User: The target is a DUF7683 domain-containing protein from Flavobacterium.

Target sequence: MPYKRNNIVKIVTYIQESEYSNDLINREINCSHIPITILRTIFNNVGDDYEMFLPYEINLEKSITLNSFMNPPIMFDFSKYEYALQRYGDYEAI

Starting nanobody, numbered sequentially: QVQLVESGGGLVQAGGSLRLSCAASGSIFNILSIGWYRQAPGKQRELVAAILFDGNPIYADSVKGRFTISRDNAKNTVYLQMNSLKPGDTAVYYCNLNIKRDGGAYRYWGQGTQVTVSS

The predicted pose of the binder on its target:
Amino acid sequence: MPYKRNNIVKIVTYIQESEYSNDLINREINCSHIPITILRTIFNNVGDDYEMFLPYEINLEKSITLNSFMNPPIMFDFSKYEYALQRYGDYEAI
Amino acid sequence: QVQLVESGGGLVQAGGSLRLSCAASGSIFNILSIGWYRQAPGKQRELVAAILFDGNPIYADSVKGRFTISRDNAKNTVYLQMNSLKPGDTAVYYCNLNIKRDGGAYRYWGQGTQVTVSS
Repeated sequence: MPYKRNNIVKIVTYIQESEYSNDLINREINCSHIPITILRTIFNNVGDDYEMFLPYEINLEKSITLNSFMNPPIMFDFSKYEYALQRYGDYEAI
Repeated sequence: QVQLVESGGGLVQAGGSLRLSCAASGSIFNILSIGWYRQAPGKQRELVAAILFDGNPIYADSVKGRFTISRDNAKNTVYLQMNSLKPGDTAVYYCNLNIKRDGGAYRYWGQGTQVTVSS
């Protein structure tokens, strides 16, 4: 069943953990409970991307702030992985 | 796998124009965003322009009114028309594609194309 953009059921937010050398996604951590207004404050460089649909890099400083909203806290390992905030549509499939 | 190939860079005098192309090869479905970033020596890579998954283009403040992003979905190609170029636009320009697959959003980068604007 093909998916189309205008069939978006909801917008979800993930922290994506990826390997540096091959860009393989190791895991995604759901953080959709964090309001977009808070996310725009944390990533204060979003410009006209008001819905934050571009990927945003998570550095150490941002990881600490994001963890204050996480239960349980995320175990970040910047020696092995890079992290990005990604928001996208979750589509209904038939 | 997806591959991105940029073209259209070069040397141009201030006030001139260039048109960059980025051709995507492979299975391209569920595009979350596609666009252009640039990096000058000693600086961090910065967004130039992107088309978001709702179809809306966005631009960095420094290029608004001078650059135009467009997409040809049939060719899986995105373009950046750069007008009124300034020396400060000198950078390597990278194409970036984000797509949604099972397991998350996958990000692809091109090799980059050099743009040099002489005064």

Expert: Every structure and outcome here is a model's prediction, not a laboratory measurement.

User: The first step mutates the nanobody with F53L, N98L and K100L. In CDR2, Phe53 contacts the target's Arg5, Ile8 and Phe53. In CDR3, Asn98 grazes target Pro55 and Lys100 lies against target Tyr88. Does this enhance binding?

Expert: No, predicted binding falls sharply, and the starting design remains the template. No reliable pose emerges. Losing an aromatic ring and two polar groups together may be too much.

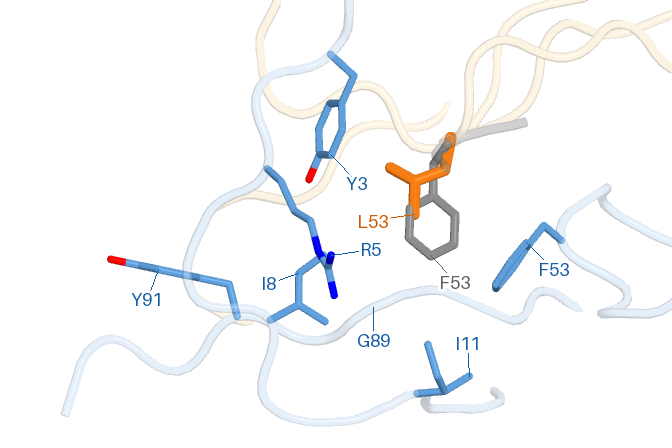
F53L near target Arg5, Ile8 and Phe53, with the old side chain gray, the new one orange and target residues blue. Only one of the repeated predictions is pictured each time, with dashes for its possible hydrogen bonds; a bond that most other predictions lack is treated as absent in the text.

User: What is the expected effect of L52R, A105H and R107Q? These positions touch target Phe53 and Leu54, Tyr88, and Pro55, respectively.

Expert: Binding is expected to diminish greatly. The model cannot place this variant with confidence. Arginine may suit the hydrophobic Phe53–Leu54 patch poorly, though any of the three could be responsible.

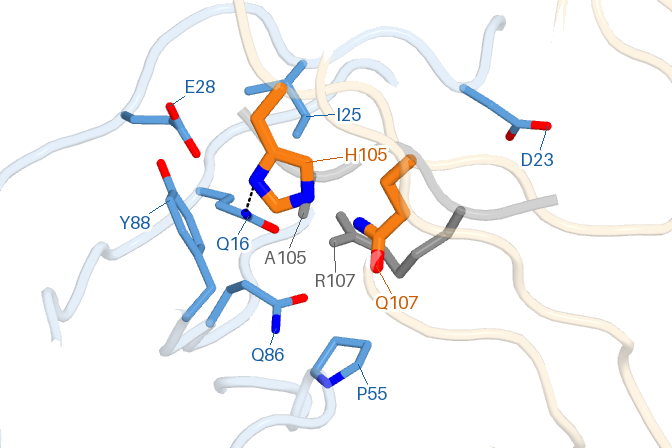
A105H and R107Q near target Pro55 and Tyr88.

User: Describe how L32I, S33G and L52M compare with the template. In CDR1, Leu32 meets target Tyr88 and Ser33 brushes target Leu54 and Pro55. Leu52 covers the hydrophobic patch.

Expert: The variant is predicted to bind more weakly. Ile32 and Met52 keep the same partners, but Gly33 has no lasting contact, and the binder's Ile58 leaves target Asp48. With new contacts also appearing elsewhere, the cause is unclear.

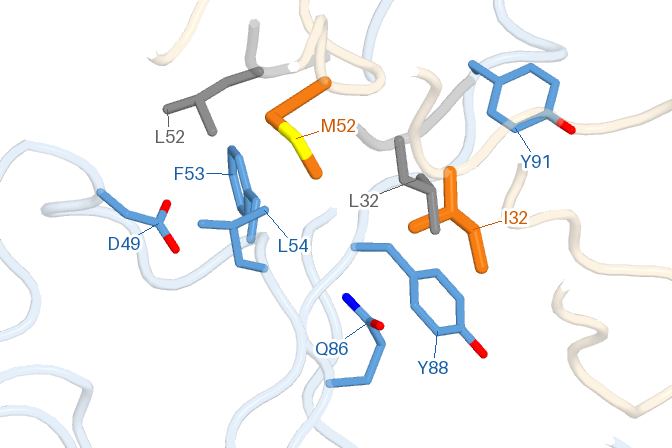
L52M and L32I near target Phe53, Leu54 and Tyr88.

User: Do D54W and Y59R, both in CDR2, enhance binding? Asp54 makes a salt bridge and a backbone hydrogen bond with target Arg5, while Tyr59 skims target Asp48.

Expert: Yes, predicted binding improves, and this becomes the template. Trp54 lies against the target's Lys4, Arg5, Ile8 and Phe53, and Arg59 hydrogen-bonds to target Asp48 through backbone atoms. Broad ring contact and those bonds plausibly outweigh the lost salt bridge.

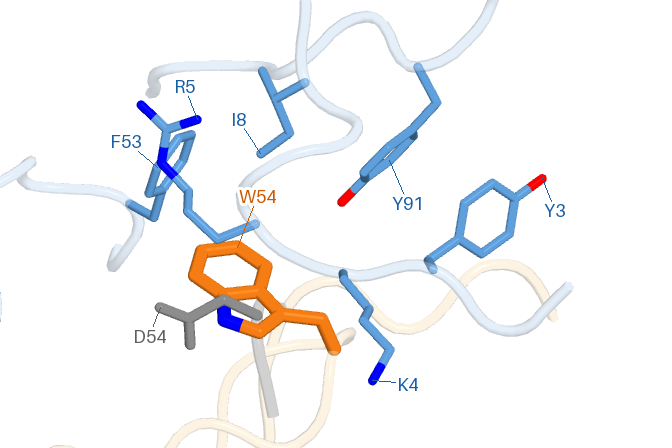
D54W near target Lys4, Arg5, Ile8 and Phe53.

User: What should F53Y, G103L and Y106D do? The binder's Phe53 now rests on target Tyr91. In CDR3, Gly103 grazes target Ile25 and Glu28, and Tyr106 leans on Ile25.

Expert: They are expected to weaken binding greatly, leaving no dependable pose. Asp106 may be unwelcome near this acidic surface, or Leu103 may restrict the loop.

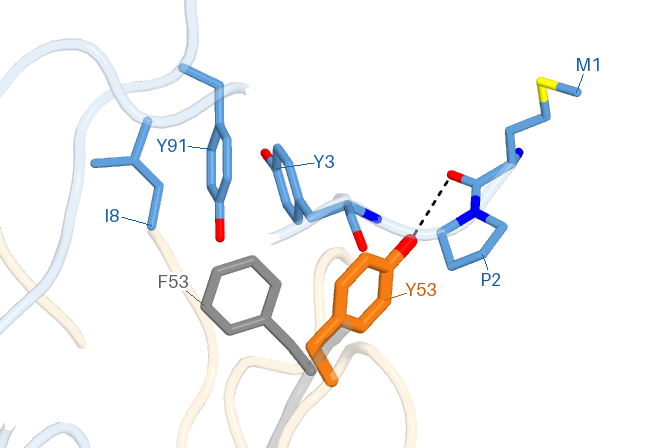
F53Y near target Tyr3, Ile8 and Tyr91.

User: How does a variant with A50L and L52D compare? Both CDR2 residues touch target Leu54, and Leu52 also touches target Phe53.

Expert: Its modelled binding is far weaker, with no trustworthy placement. Asp52 would put a negative charge against hydrophobic groups near target Asp49, and Leu50 may crowd the site.

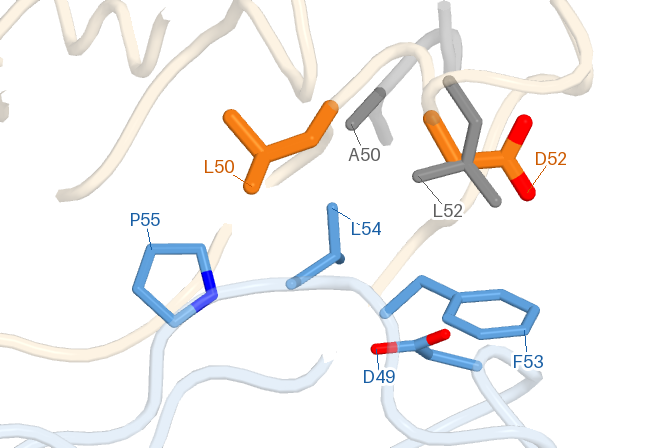
L52D and A50L near target Asp49, Phe53 and Leu54.

User: Do R59Y and Y106S help? Arg59 hydrogen-bonds to target Asp48, and Tyr106 contacts target Ile25.

Expert: No, they reduce predicted binding. Tyr59 keeps only the backbone-to-backbone bond, and Ser106 merely brushes target Asp23. Both sites give up contact, so both may contribute.

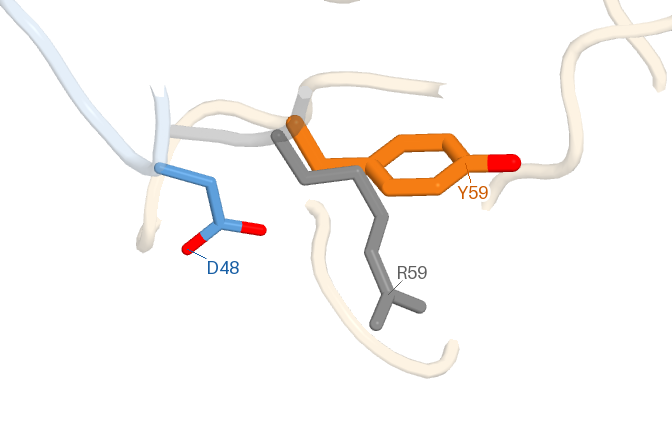
R59Y beside target Asp48.

User: What is expected from L32A, P57L and K100R? Leu32 and Lys100 both meet target Tyr88, while Pro57 in CDR2 lightly touches target Asp48.

Expert: A large predicted loss, without a convincing pose. Changing two partners of Tyr88 may loosen that contact, and removing proline may unsettle CDR2.

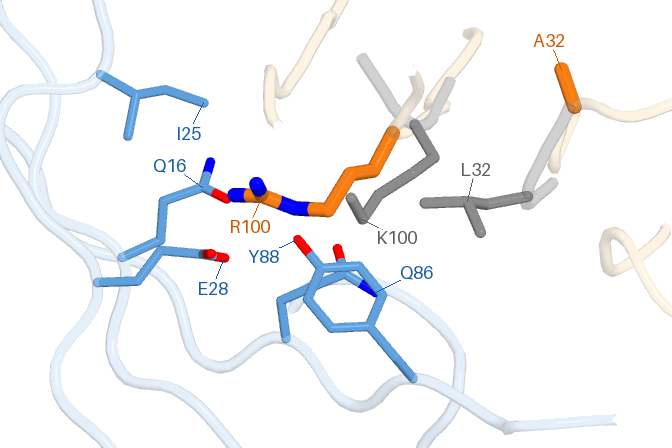
K100R and L32A, laid onto the earlier design's pose, near target Glu28 and Tyr88.

User: Describe binding with S33G, L52I and G104V. Ser33 and Leu52 sit at the patch around target Leu54. Gly104 skims target Gln16, Ile25, Glu28 and Tyr88.

Expert: It is predicted to be much weaker, and the model settles on no clear complex. Isoleucine and valine branch close to the backbone, which might fit poorly here, but no contacts are available to confirm that.

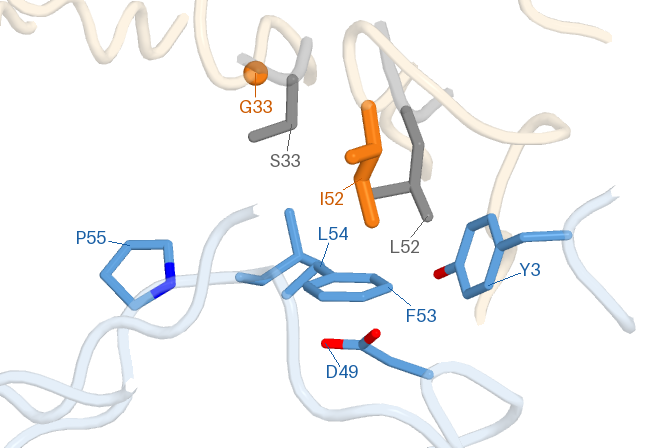
L52I and S33G near target Phe53, Leu54 and Pro55.

User: Do F53W, G55D and Y108K enhance binding? The binder's Phe53 touches target Tyr91, while Gly55 in CDR2 and Tyr108 in CDR3 have no stable partners.

Expert: Yes, computed binding is stronger, making this the template. Trp53 contacts target Phe53 and Gly89 and hydrogen-bonds to target Tyr91. Lys108 forms a salt bridge with target Asp23, to which the binder's Tyr106 now hydrogen-bonds. Asp55 stays unengaged, so the larger ring and the charge pair are the likelier contributors.

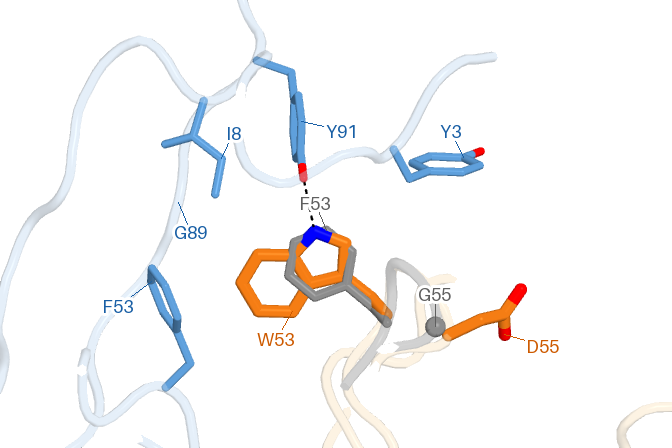
F53W and G55D near target Phe53, Gly89 and Tyr91.

User: What is the expected effect of L52Y, R59Y and Y106V? Leu52 covers target Phe53 and Leu54, while Arg59 and Tyr106 hydrogen-bond to target Asp48 and Asp23, respectively.

Expert: Binding is expected to drop steeply. Tyr52 keeps its partners and adds hydrogen bonds to target Asp49 and the Phe53 backbone. However, Tyr59 loses a bond, Val106 disengages, and the binder's Trp53 and Leu32 lose aromatic partners. The new bonds apparently cannot compensate.

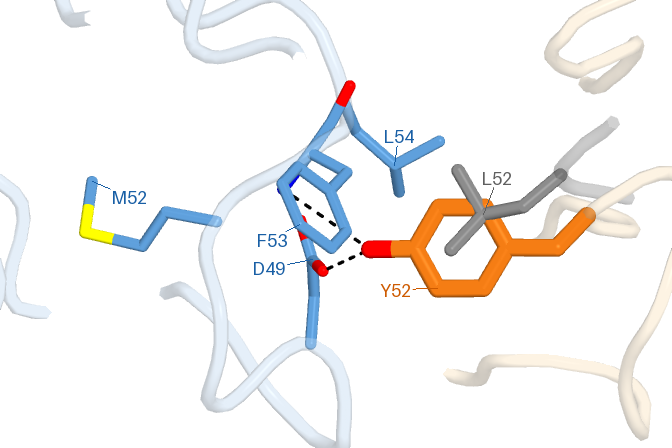
L52Y near target Asp49, Phe53 and Leu54.

User: How do S33R, L52P and G104A compare with the template? Ser33 grazes target Leu54 and Pro55, Leu52 covers the patch, and Gly104 brushes target Leu24.

Expert: Predicted binding is far weaker, and the pose is unresolved. Proline could distort CDR2, and arginine may be too large at position 33.

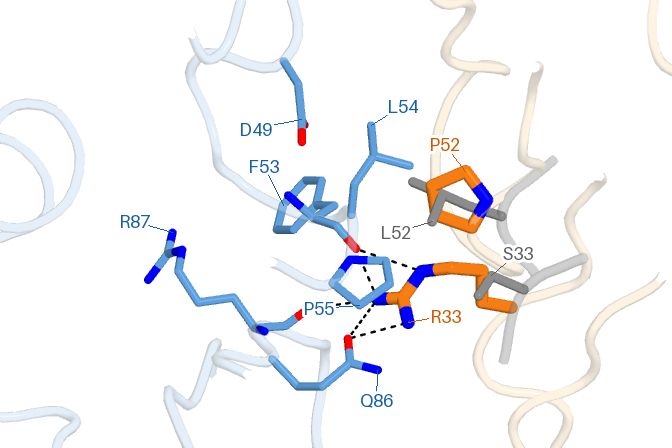
S33R and L52P near target Phe53, Leu54 and Pro55.

User: Do N96R and Y106W strengthen binding? Asn96 in CDR3 just reaches target Pro55, and Tyr106 contacts and hydrogen-bonds to target Asp23.

Expert: No, modelled binding weakens. Arg96 adds no contact. Trp106 meets target Ile25 and bonds to the Asp23 backbone, but the binder's Ala105 leaves Ile25 and its Lys100 loses a salt bridge to target Glu28. This suggests CDR3 is displaced.

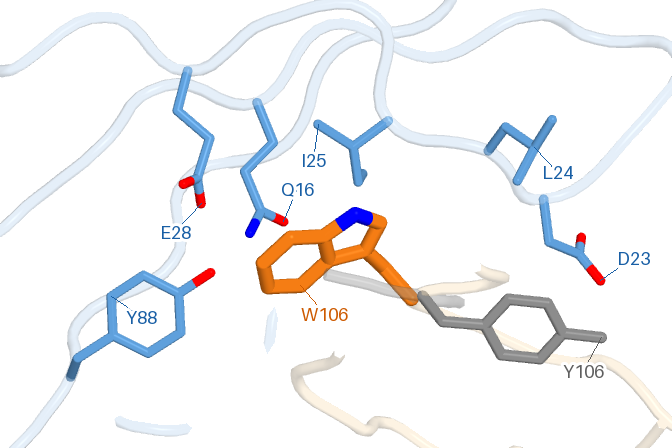
Y106W near target Asp23, Ile25 and Glu28.

User: What should I58S and R107F do? Ile58 touches target Asp48, Asp49 and Leu54. Arg107 hydrogen-bonds to target Gln16, Gln86 and the Asp23 backbone, and lies against Ile25 and Pro55.

Expert: They are expected to diminish binding greatly. Ser58 retains only Asp49, and Phe107 meets only target Ala84. Phenylalanine cannot reproduce arginine's side-chain hydrogen bonds, and serine is probably too small and polar to cover Leu54.

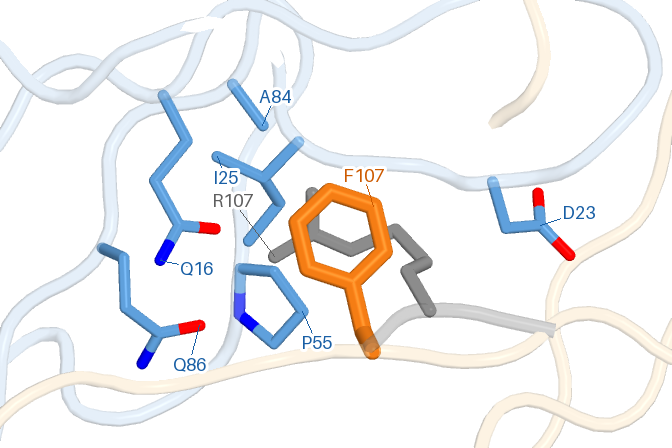
R107F near target Gln16, Ala84 and Gln86.

User: Describe binding with A105Y and R107H. Ala105 sits against target Ile25, backbone bonded to backbone, and Arg107 holds that same network.

Expert: It is predicted to be much weaker. Tyr105 trades Ile25 for target Tyr88, His107 keeps only target Gln16 and Pro55, and the Lys100 bridge to target Glu28 disappears. Histidine probably lacks the reach, while tyrosine may push the loop off Ile25.

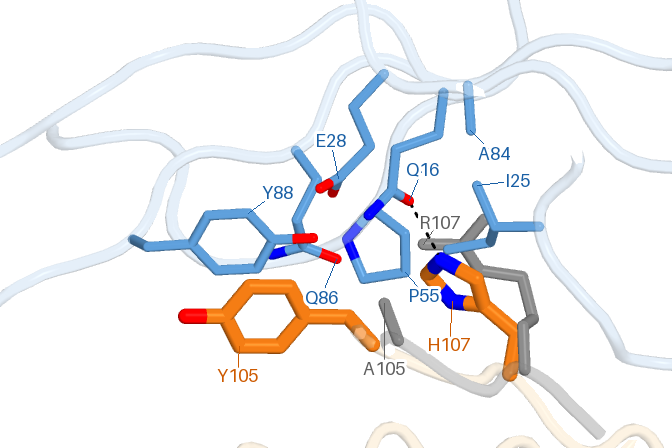
R107H and A105Y near target Gln16, Ile25, Pro55 and Tyr88.

User: Do N56K, I58V and G104R enhance binding? Asn56 in CDR2 has no regular partner, Ile58 touches target Asp48, Asp49 and Leu54, and Gly104 skims target Leu24.

Expert: Yes, predicted binding rises, and this becomes the template. Val58 keeps all three partners, Lys56 remains free, and Arg104 lies along Leu24. The binder's Tyr106 also gains Leu24, though it loses its hydrogen bond to target Asp23. Extra contact and positive charge near an acidic surface may both help.

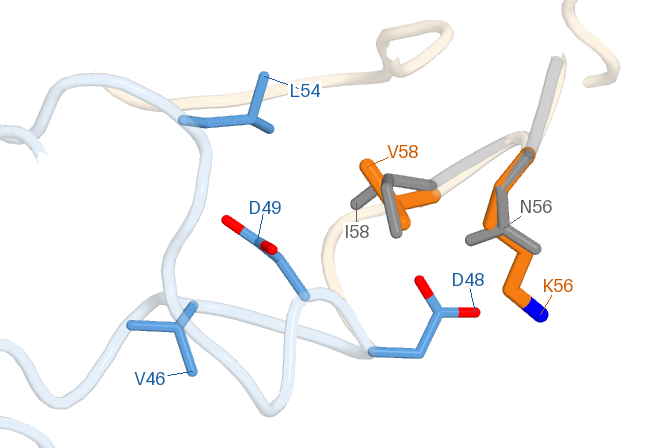
I58V and N56K near target Asp48, Asp49 and Leu54.

User: What is expected from N30R, S33G and A105L? Asn30 in CDR1 is unengaged, Ser33 brushes target Leu54 and Pro55, and Ala105 holds target Ile25.

Expert: Binding is expected to diminish. Arg30 reaches target Tyr91, and Gly33 loses touch. Leu105 keeps Ile25 and adds target Glu28 and Tyr88, but the binder's Lys100 loses both of those and its Leu32 loses Tyr88. The larger side chain seems to displace its neighbors.

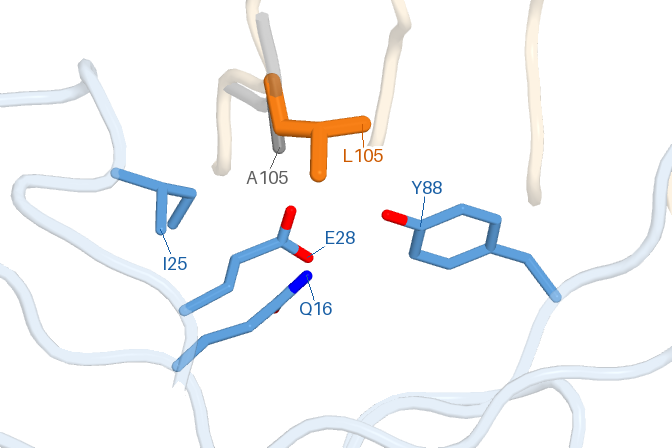
A105L near target Ile25, Glu28 and Tyr88.

User: How does a variant with A50W and K100Q compare? Ala50 touches target Leu54, while Lys100 bridges to target Glu28 and rests on Tyr88.

Expert: Its computed binding is far weaker, with no credible pose. Glutamine cannot form the salt bridge, and tryptophan probably overfills the space at Leu54.

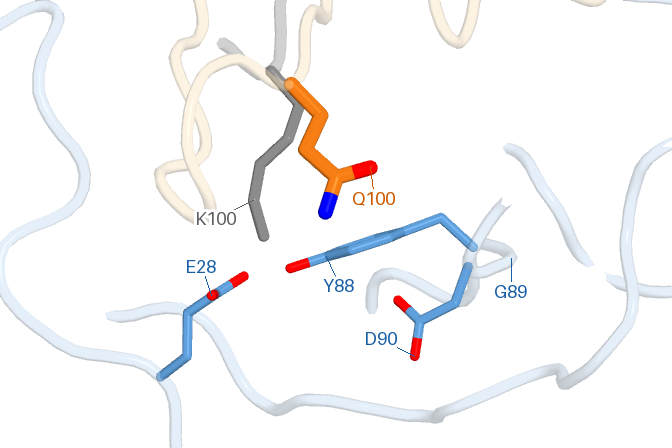
K100Q near target Glu28 and Tyr88.

User: Do L52K and Y106R improve binding? Leu52 covers target Phe53 and Leu54, and Tyr106 lies against target Asp23 and Leu24.

Expert: No, predicted binding declines. Lys52 keeps Leu54 and gains a salt bridge to target Asp49, but leaves Phe53. Arg106 bonds to the Asp23 backbone and trades Leu24 for target Ile25. The binder's Leu32 and Trp53 also lose contacts, so new polar bonds seem not to repay the lost hydrophobic fit.

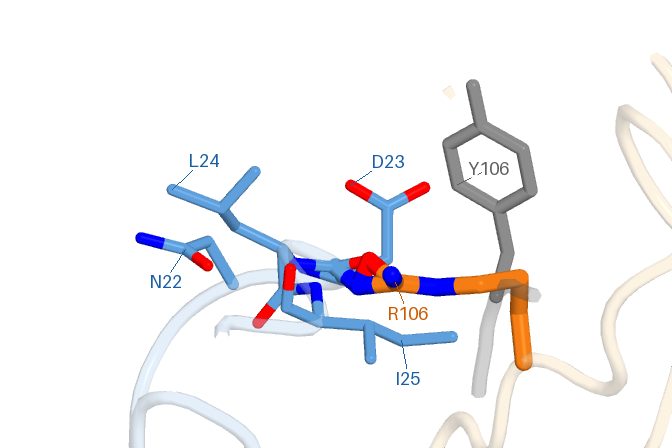
Y106R near target Asp23, Leu24 and Ile25.

User: Which design is best overall, and what does this target want?

Expert: The best carries F53W, D54W, G55D, N56K, I58V, Y59R, G104R and Y108K. It is predicted to bind far better than the start, with a confidently modelled interface.

Its sequence: QVQLVESGGGLVQAGGSLRLSCAASGSIFNILSIGWYRQAPGKQRELVAAILWWDKPVRADSVKGRFTISRDNAKNTVYLQMNSLKPGDTAVYYCNLNIKRDGRAYRKWGQGTQVTVSS

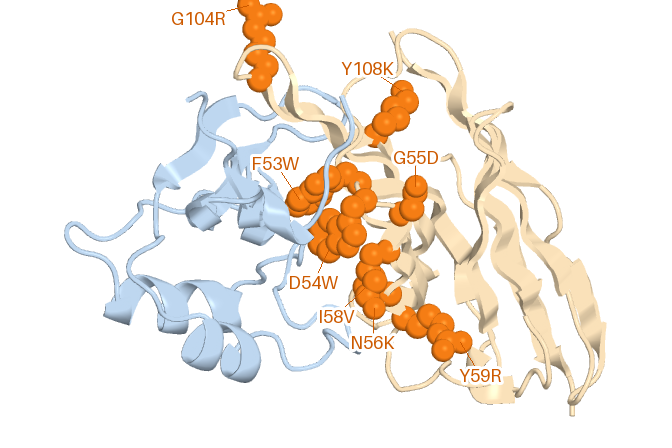
The whole final complex, with the target pale blue, the binder pale orange and side chains that differ from the start as orange spheres.

Mutations always came in groups, so individual roles are inferred. In CDR2, the predictions favor hydrophobic cover for target Phe53 and Leu54: a small Ala50, leucine at 52 and a branched side chain at 58. They favor tryptophans at 53 and 54 against the target's Tyr3, Arg5, Ile8, Phe53 and Tyr91, with Arg59 and framework Lys64 holding target Asp48.

In CDR3, they favor Lys100 and Lys108 paired with target Glu28 and Asp23, and Arg107 reaching target Gln16 and Gln86. Arg104 and Tyr106 cover target Leu24, a small Ala105 fits against target Ile25, and Leu32 from CDR1 shares target Tyr88 with Lys100.

The predictions argue against replacing the binder's Leu52, Lys100, Tyr106 or Arg107, enlarging Ala50 or Ala105, or adding contacts that displace those already in place.